# Substitutions in a nanobody designed against ZapA

The target is the bacterial cell division protein ZapA.

Target sequence: MSNQKKLKIKIFDKEYSLLVENEERAKDLGDYVNTLMNDLREDMSDQPTQTVAVLASLNIANDLFAEKDSYNKSIDKANERINKLNLLLEDIS

Starting nanobody, numbered sequentially along the chain: QLQLVESGGGLVQAGGSMRLSCAASRNINHRDVGWHRQAPGKQRELVAKIRLPRTSFADSVKGRFTISRDNTKNTVYLQMNSLKVEDTAVYYCAADGLVIDKPYWGQGTQVTVSS

The predicted pose of the binder on its target:
């Protein structure tokens, strides 16, 4: 309770009151979502706010999956290099 | 409609430096923004891409080019150092499409590197 702060933040066209432990992070998250939703609104005339929010959610989920894919590829490449090094060490030992 | 306007191109001697700018008509910090180039008779190729904190570069320009973003001006910069004649091309700024959109492209700016 004492570690949480009430933060007012505007997202799209509405103001929200949130209980947060890190105000700077919460503002950064709000700014990201707000920018994305406004960008989508500019590309989509006359769409309801709910539709814009769903599309923003899909975009965020897509970015999340892309980050997961990128991480897995980096892990695979590291494992391949480790395996090659292990084979080389076995060959010379 | 999202508009991208490139500037900063021109003639430069080999070994020189040049900075390109891509100004966006609105905040697109959530999009990947990239620089592509197309030399005469060649296919367009990705040169550099930024989506903070990530940047990536084509092998041919690593160590010579850097990419940055000024969010207060909605502008992405490509700093090109140690320019070579083979860097001569039209440079295009591109912003990726969101889940439902196609990519946006600028009109391009000519960079000519003389020996």
């Amino acid at each position: 309770m004492s570690n949480q702060k009430k933060l007012k933040i505007k997202i799209f066209d509405k103001e929200y009151s949130l209980l947060v432990e890190n105000e700077e992070r919460a503002k950064d998250l709000g700014d990201y979502v707000n920018t994305l939703m406004n960008d989508l609104r500019e590309d989509m005339s006359d769409q309801p706010t709910q539709t814009v929010a769903v599309l923003a959610s899909l975009n965020i989920a897509n970015d999340l999956f892309a980050e997961k894919d990128s991480y897995n590829k980096s892990i695979d490449k590291a494992n391949e290099r480790i395996n090659k090094l292990n084979l080389l060490l076995e060959d010379i030992s | 409609q999202l508009q991208l306007v490139e500037s900063g191109g021109g003639l430069v001697q080999a070994g020189g430096s040049m900075r390109l700018s891509c100004a966006a008509s609105r905040n697109i910090n959530h999009r990947d923004v990239g620089w592509h180039r197309q030399a005469p008779g060649k296919q367009r190729e990705l040169v550099a891409k930024i989506r903070l904190p990530r940047t990536s570069f084509a092998d041919s320009v690593k160590g010579r080019f850097t990419i940055s973003r000024d969010n207060t001006k909605n502008t992405v910069y490509l700093q090109m150092n140690s320019l070579k004649v083979e860097d001569t091309a039209v440079y295009y700024c591109a912003a990726d499409g969101l889940v439902i959109d196609k990519p946006y492209w600028g009109q391009g700016t000519q960079v000519t590197v003389s020996s």

All structures and binding effects are computed rather than measured, and may be mistaken.

Trial 1. The first substitution is V to F at position 99, in CDR3 of the starting nanobody, which cannot be placed reliably on ZapA. It is predicted to improve binding and is kept. F99 lies against target L58, N59 and N62, so the larger ring may provide an anchor on this helical surface.

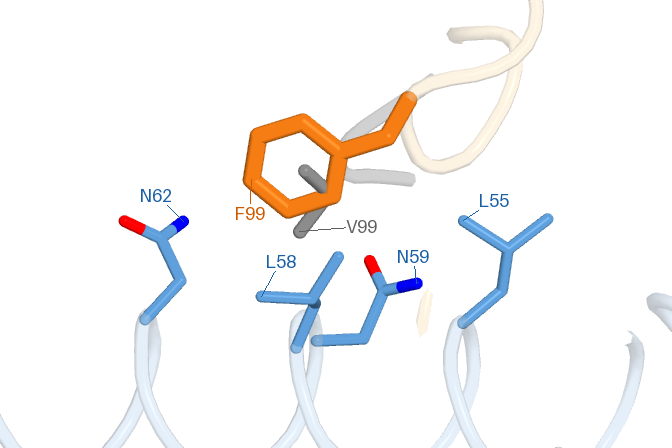
V to F at position 99 beside target L55, L58, N59 and N62, with the old side chain gray, the new one orange and target residues blue. In every panel, a dashed line is a polar contact in that particular model; the text goes by what most predictions agree on, which may be fewer bonds.

Trial 2. P to K at position 53 (CDR2) is combined with G to M at position 97 (CDR3). P53 touches target E67, whereas G97 has no lasting contact. The pair scores above the best design so far and is carried forward. K53 finds no steady partner, but M97 rests on target L36, D39 and L40, and binder R51 gains a hydrogen bond to target N59. Methionine plausibly fills a partly hydrophobic gap, although neither substitution is tested alone.

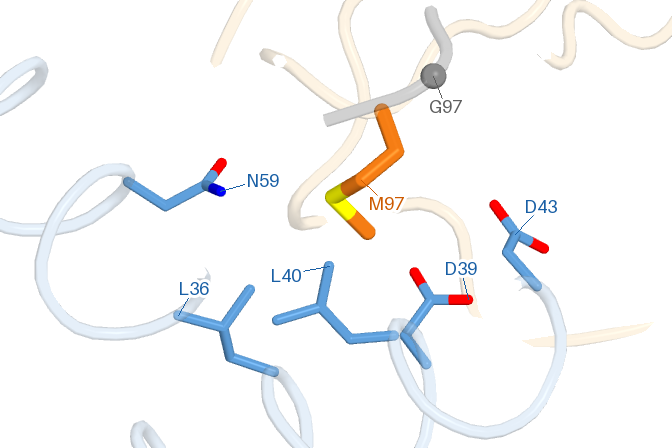
G to M at position 97, with target L36, D39 and L40.

Trial 3. The substitutions are R to Y at position 26 (CDR1) and R to T at position 51 (CDR2). R26 forms salt bridges with target D39 and D43 and touches E42, while R51 bonds to target N59 and D63. The variant is a far poorer predicted binder and is dropped. It has no reliable placement, possibly because two positive charges facing an acidic surface are removed together.

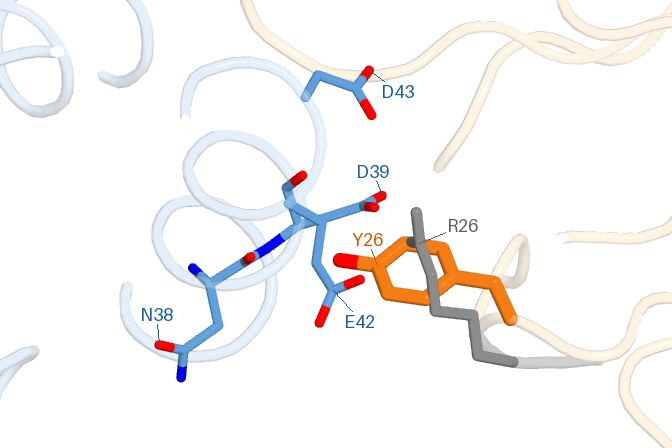
R to Y at position 26, overlaid on the earlier design's pose near target D39, E42 and D43.

Trial 4. H to I at position 30 replaces a CDR1 residue that contacts target Y32, T35 and L36 and hydrogen-bonds to the backbone there. This is computed to be unfavorable, and histidine stays. I30 touches target T35, L36 and D39, but its side chain cannot form hydrogen bonds, which may account for the decline.

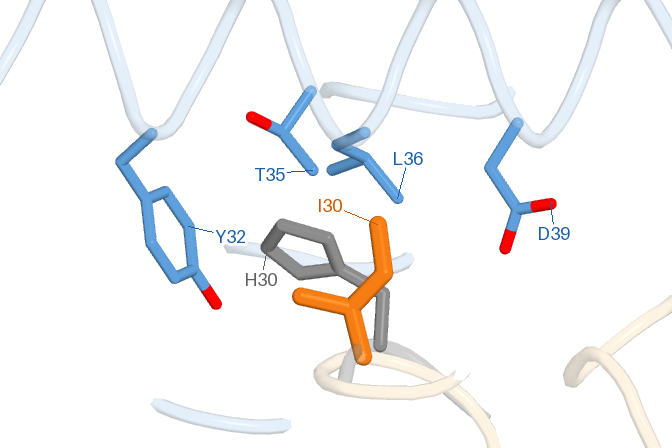
H to I at position 30, with target Y32, T35, L36 and D39.

Trial 5. CDR3 receives F to R at position 99 and I to V at position 100. F99 sits against target L58, and I100 against target D43, M44 and L55. The result scores far below the best design so far and is discarded. R99 touches only target L55, and V100 only target D43. Reduced hydrophobic packing probably outweighs the contacts gained nearby.

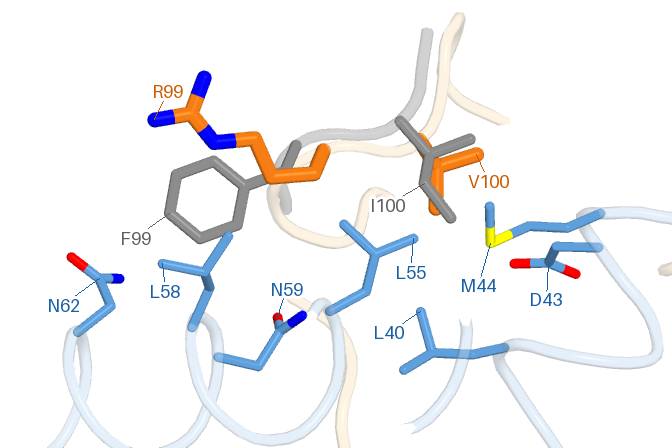
F to R at position 99 and I to V at position 100, with target D43, M44, L55 and L58.

Trial 6. In CDR2, L to R at position 52 accompanies R to W at position 54. L52 touches target D63, while R54 forms salt bridges with target D63 and E67 and contacts A66. The combination is a better predicted binder and is adopted. R52 pairs with target D63 and hydrogen-bonds to Y32. W54 covers target D63, A66 and E67 and hydrogen-bonds to S70, and binder K53 now pairs with target E67. The loop thus appears to gain aromatic packing while retaining both acidic partners.

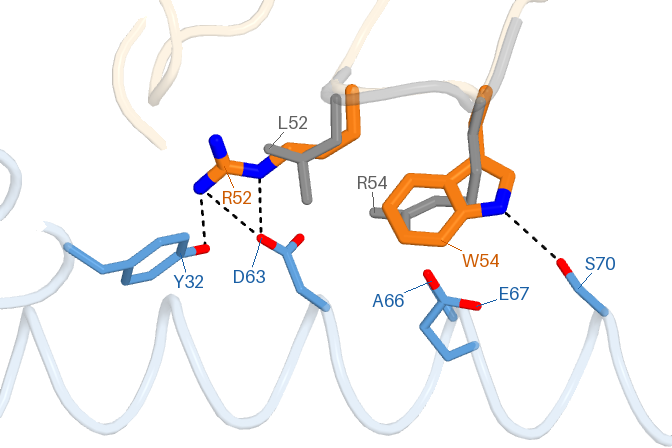
L to R at position 52 and R to W at position 54, with target Y32, D63, A66, E67 and S70.

Trial 7. N to D at position 27 alters a CDR1 residue that only grazes target D39. Predicted binding is essentially unchanged, and asparagine is retained. D27 makes no persistent contact, suggesting that this position is peripheral.

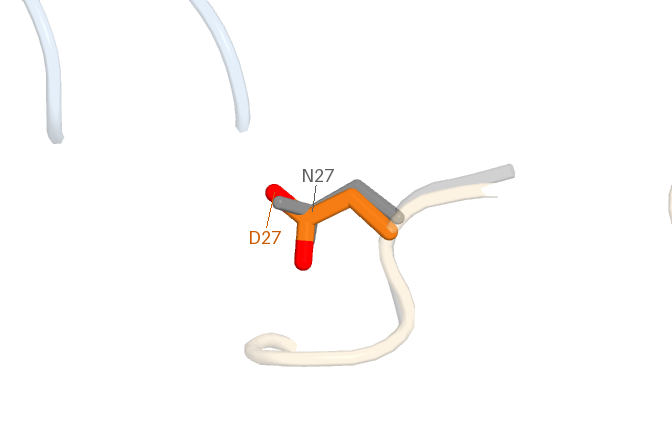
N to D at position 27, with no target residue close enough to draw.

Trial 8. M to W at position 97 enlarges the CDR3 side chain lying on target L36, D39 and L40. The substitution is predicted to impair binding and is not kept. W97 preserves those contacts and adds target D43 and N59, but binder H30 loses hydrogen bonds to target T35 and the L36 backbone. The bulky ring may gain its contacts by disturbing the neighboring loop.

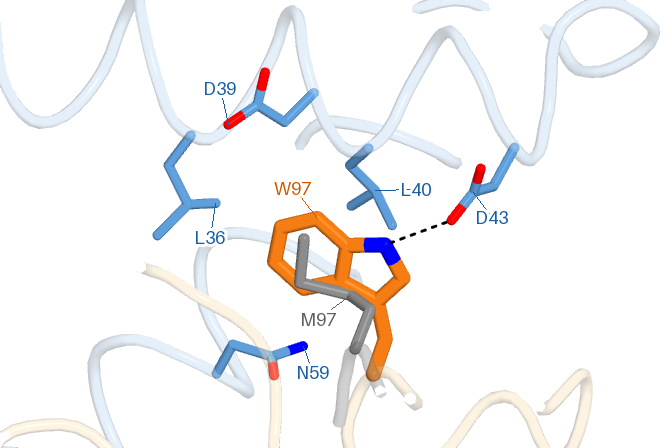
M to W at position 97, with target L36, D39, L40, D43 and N59.

Trial 9. R to M at position 26 is paired with R to F at position 51. R26 forms salt bridges with target D39 and E42, and R51 bonds to target N59 and D63. Computed to be strongly unfavorable, the pair is rejected. No dependable binding arrangement emerges, perhaps because neither nonpolar replacement can supply those polar interactions.

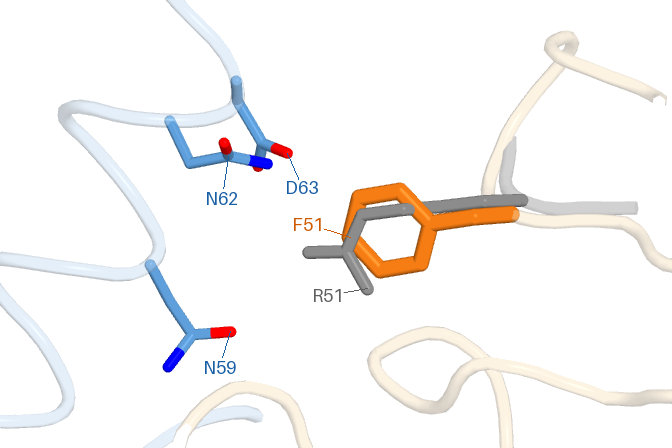
R to F at position 51, with target N59, N62 and D63.

Trial 10. This trial combines H to N at position 30 with R to Y at position 51. H30 engages target Y32, T35 and L36, and R51 engages target N59 and D63. The variant scores about level with the best design so far, which stands. N30 touches target L36 and hydrogen-bonds to D39, while Y51 lies against target D63 and hydrogen-bonds to it. The substitutions could each be neutral, or their effects could cancel.

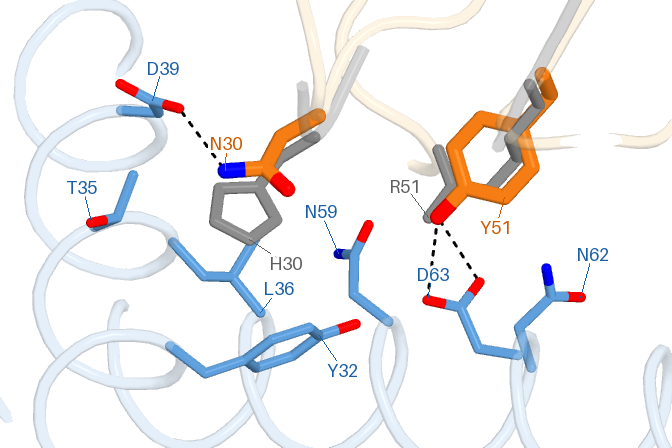
H to N at position 30 and R to Y at position 51, with target L36, D39, N59 and D63.

Trial 11. R to Y at position 52 replaces the CDR2 arginine that rests on target Y32, hydrogen-bonds to it and pairs with target D63. The variant is a poorer predicted binder, so arginine remains. Y52 keeps the hydrogen bond and touches target D63 but cannot form a salt bridge, suggesting that charge matters here.

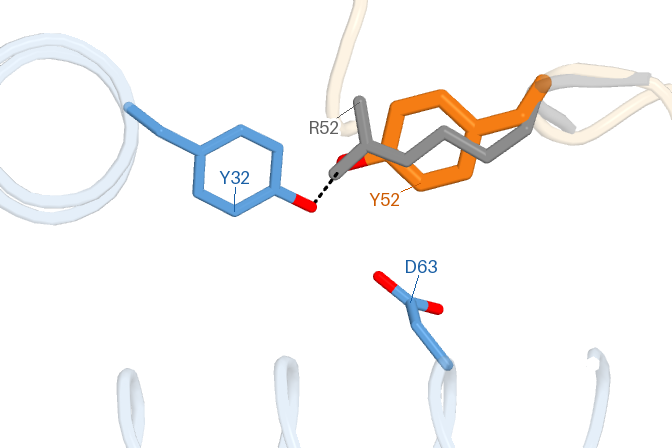
R to Y at position 52, with target Y32 and D63.

Trial 12. R to Y at position 51 now comes with D to Q at position 96 (CDR3). R51 bonds to target N59 and D63, while D96 has no stable target contact. Together they are predicted to improve binding, and both are kept. Y51 again touches and hydrogen-bonds to target D63, binder F99 gains contact with target N59, and Q96 has no steady partner. Removing a negative charge may help against this acidic site, but the contacts do not show which substitution is responsible.

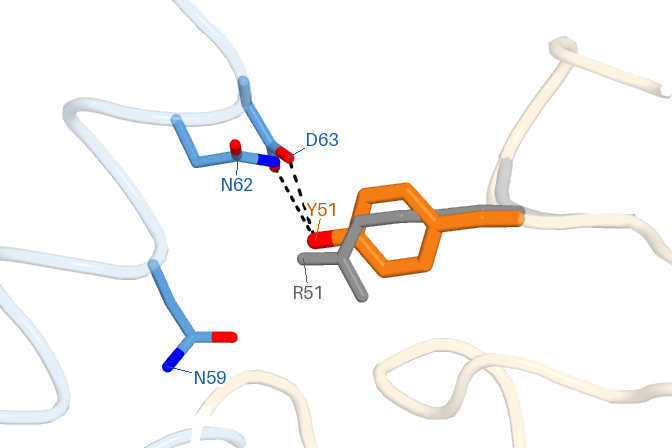
R to Y at position 51, with target N59, N62 and D63.

Trial 13. Y to K at position 51 and I to R at position 100 replace the tyrosine on target D63 and the isoleucine on target D43 and M44. The variant scores far below the best design so far and is set aside. It cannot be positioned with confidence. Added positive charge apparently does not make up for lost packing, even beside acidic residues.

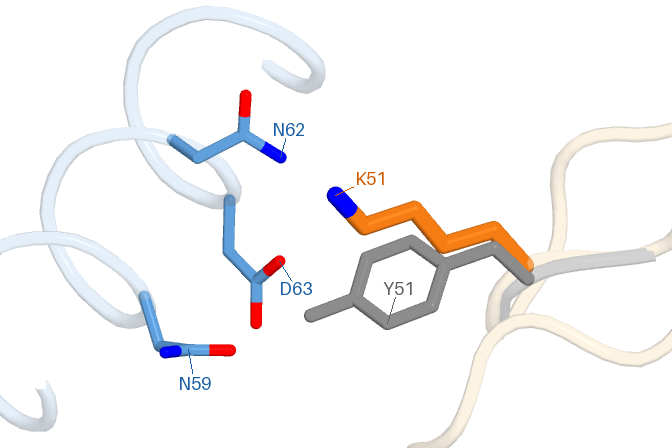
Y to K at position 51, overlaid on the earlier design's pose near target N59, N62 and D63.

Trial 14. Y to F at position 51 is tested with K to G at position 102 (CDR3). Y51 hydrogen-bonds to target D63, and K102 touches target D43. The pair is predicted to impair binding severely and is dropped. The binding geometry becomes uncertain, and the missing hydroxyl, the lost lysine or a more flexible CDR3 could each contribute.

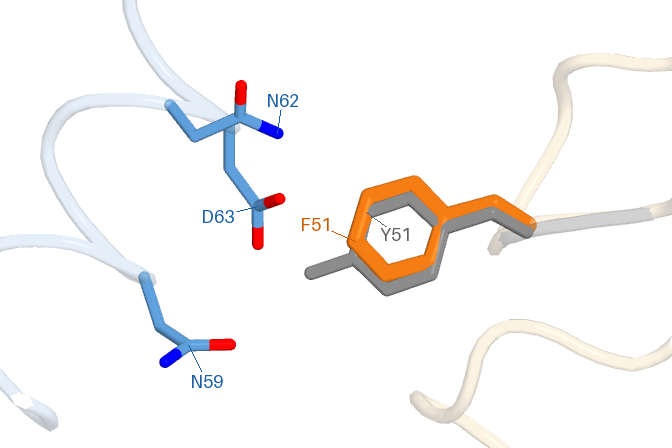
Y to F at position 51, overlaid on the earlier design's pose near target N59, N62 and D63.

Trial 15. H to A at position 30 is joined by F to H at position 99. H30 contacts target Y32, T35 and L36, while F99 spans target L55, L58, N59 and N62. This much poorer predicted binder is not retained. Both new residues merely brush the target, consistent with a smaller side chain and a more polar ring loosening two separate patches.

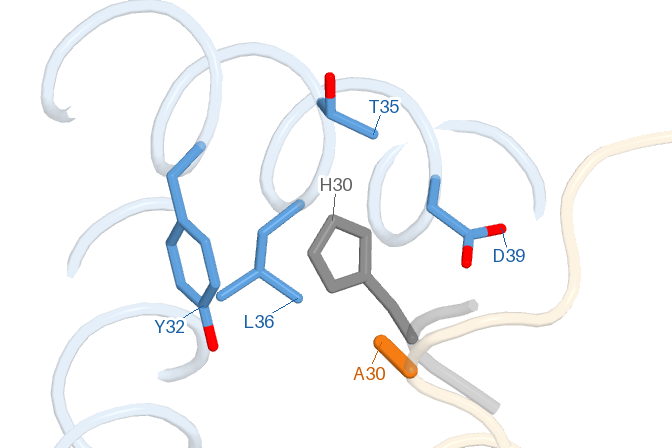
H to A at position 30, with target Y32, T35, L36 and D39.

Trial 16. CDR3 receives M to R at position 97 and Y to N at position 104. M97 lies on target D39 and L40, and Y104 touches and hydrogen-bonds to target D43. The combination is computed to be highly unfavorable and is discarded. R97 forms a salt bridge with target D43, but N104 has no lasting contact and binder H30 loses its hold on target T35. The new charge pair seems insufficient to offset these losses.

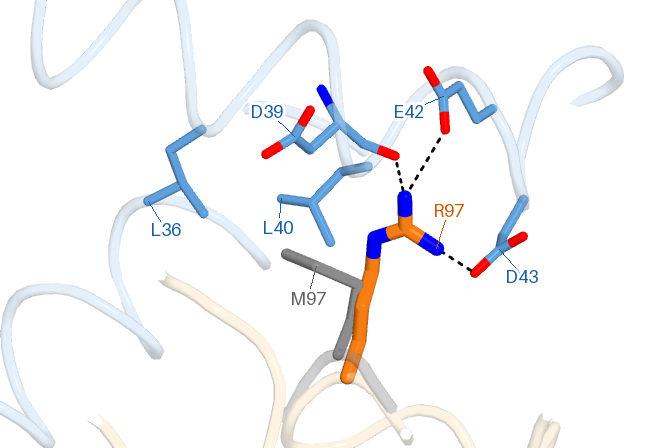
M to R at position 97, with target D39, L40 and D43.

Trial 17. F to R at position 99 and I to V at position 100 are tried again, with positions 51, 52, 54 and 96 since changed. F99 contacts target L55, L58, N59 and N62, and I100 contacts target D43 and M44. The variant scores far below the best design so far and is rejected. This time no reliable complex emerges, again suggesting a need for hydrophobic packing here.

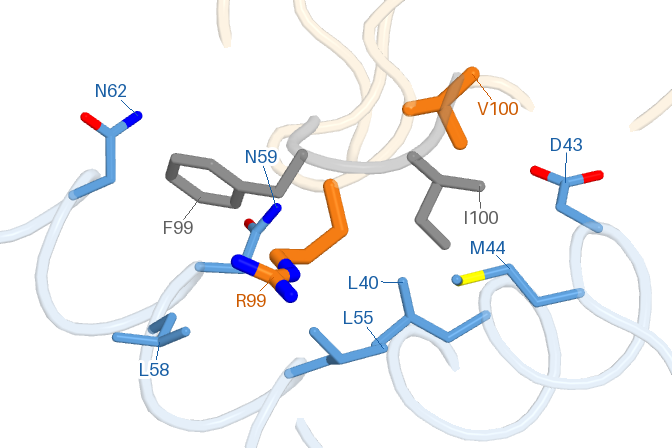
F to R at position 99 and I to V at position 100, with target M44, L55, L58 and N62.

Trial 18. L to I at position 98 accompanies I to V at position 100, both in CDR3. L98 touches target N62, and I100 touches target D43 and M44. Predicted binding stays about the same, and neither is adopted. I98 makes a backbone hydrogen bond to target N59, while V100 still reaches target M44. This tolerance points to R99 as the likelier problem in trials 5 and 17, without isolating it.

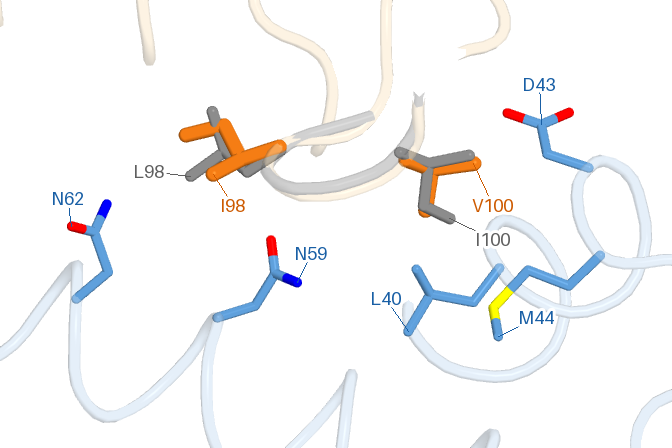
L to I at position 98 and I to V at position 100, with target D43, M44, N59 and N62.

Trial 19. R to G at position 31 replaces a CDR1 residue that forms a salt bridge with target D43. It is predicted to impair binding greatly, and arginine is kept. G31 has no steady contact, and binder H30 loses hydrogen bonds to target T35 and the L36 backbone. The lost salt bridge probably matters, and glycine may also loosen the loop.

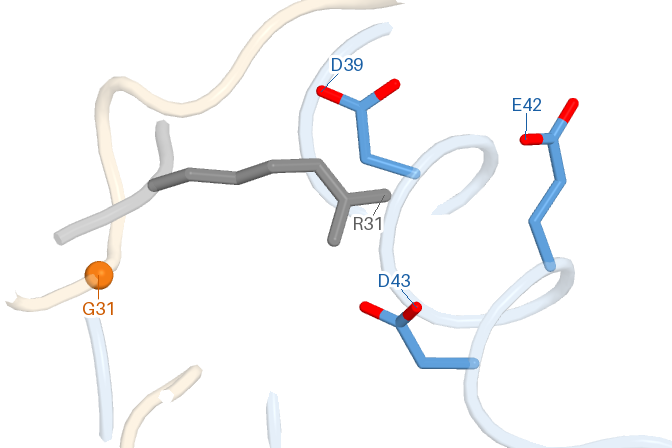
R to G at position 31, with target D39, E42 and D43.

The best design overall comes from trial 12 and carries Y51, R52, K53, W54, Q96, M97 and F99. It is a far better predicted binder than the starting nanobody, although confidence in its modelled interface is only moderate.

Final sequence: QLQLVESGGGLVQAGGSMRLSCAASRNINHRDVGWHRQAPGKQRELVAKIYRKWTSFADSVKGRFTISRDNTKNTVYLQMNSLKVEDTAVYYCAAQMLFIDKPYWGQGTQVTVSS

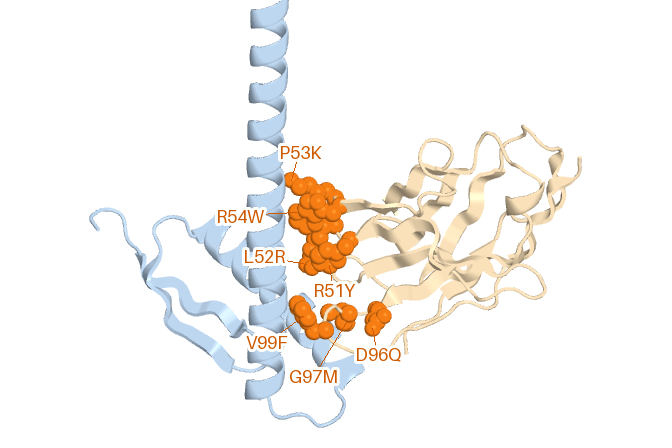
The final complex, with ZapA pale blue, the nanobody pale orange and side chains that differ from the start as orange spheres.

On this helical, acidic face of ZapA, the predictions favor well-placed positive charges around a hydrophobic CDR3. Binder R31 pairs with target D43 and binder R52 with target D63, and single substitutions support both. Binder R26, facing target D39 and E42, and binder K53, facing target E67, extend the pattern on less direct evidence.

In CDR3, the predictions favor a nonpolar ring at position 99 against target L55 and L58, methionine over tryptophan at 97 beside target L40, and aliphatic residues at 98 and 100. Elsewhere they favor rings that both pack and hydrogen-bond: H30 at target T35 and L36, Y51 at target D63, W54 at target A66, E67 and S70, and Y104 at target D43. Of these rings, only H30 is tested alone.

The predictions argue against removing the CDR1 arginines or placing purely nonpolar residues at position 30. Variants with a charged or polar residue at 97, 99 or 100, or with threonine, phenylalanine or lysine at 51, also fare poorly, though each carries a second substitution. Extra contacts or extra positive charge do not by themselves improve predicted binding, particularly when existing packing and hydrogen bonds are lost.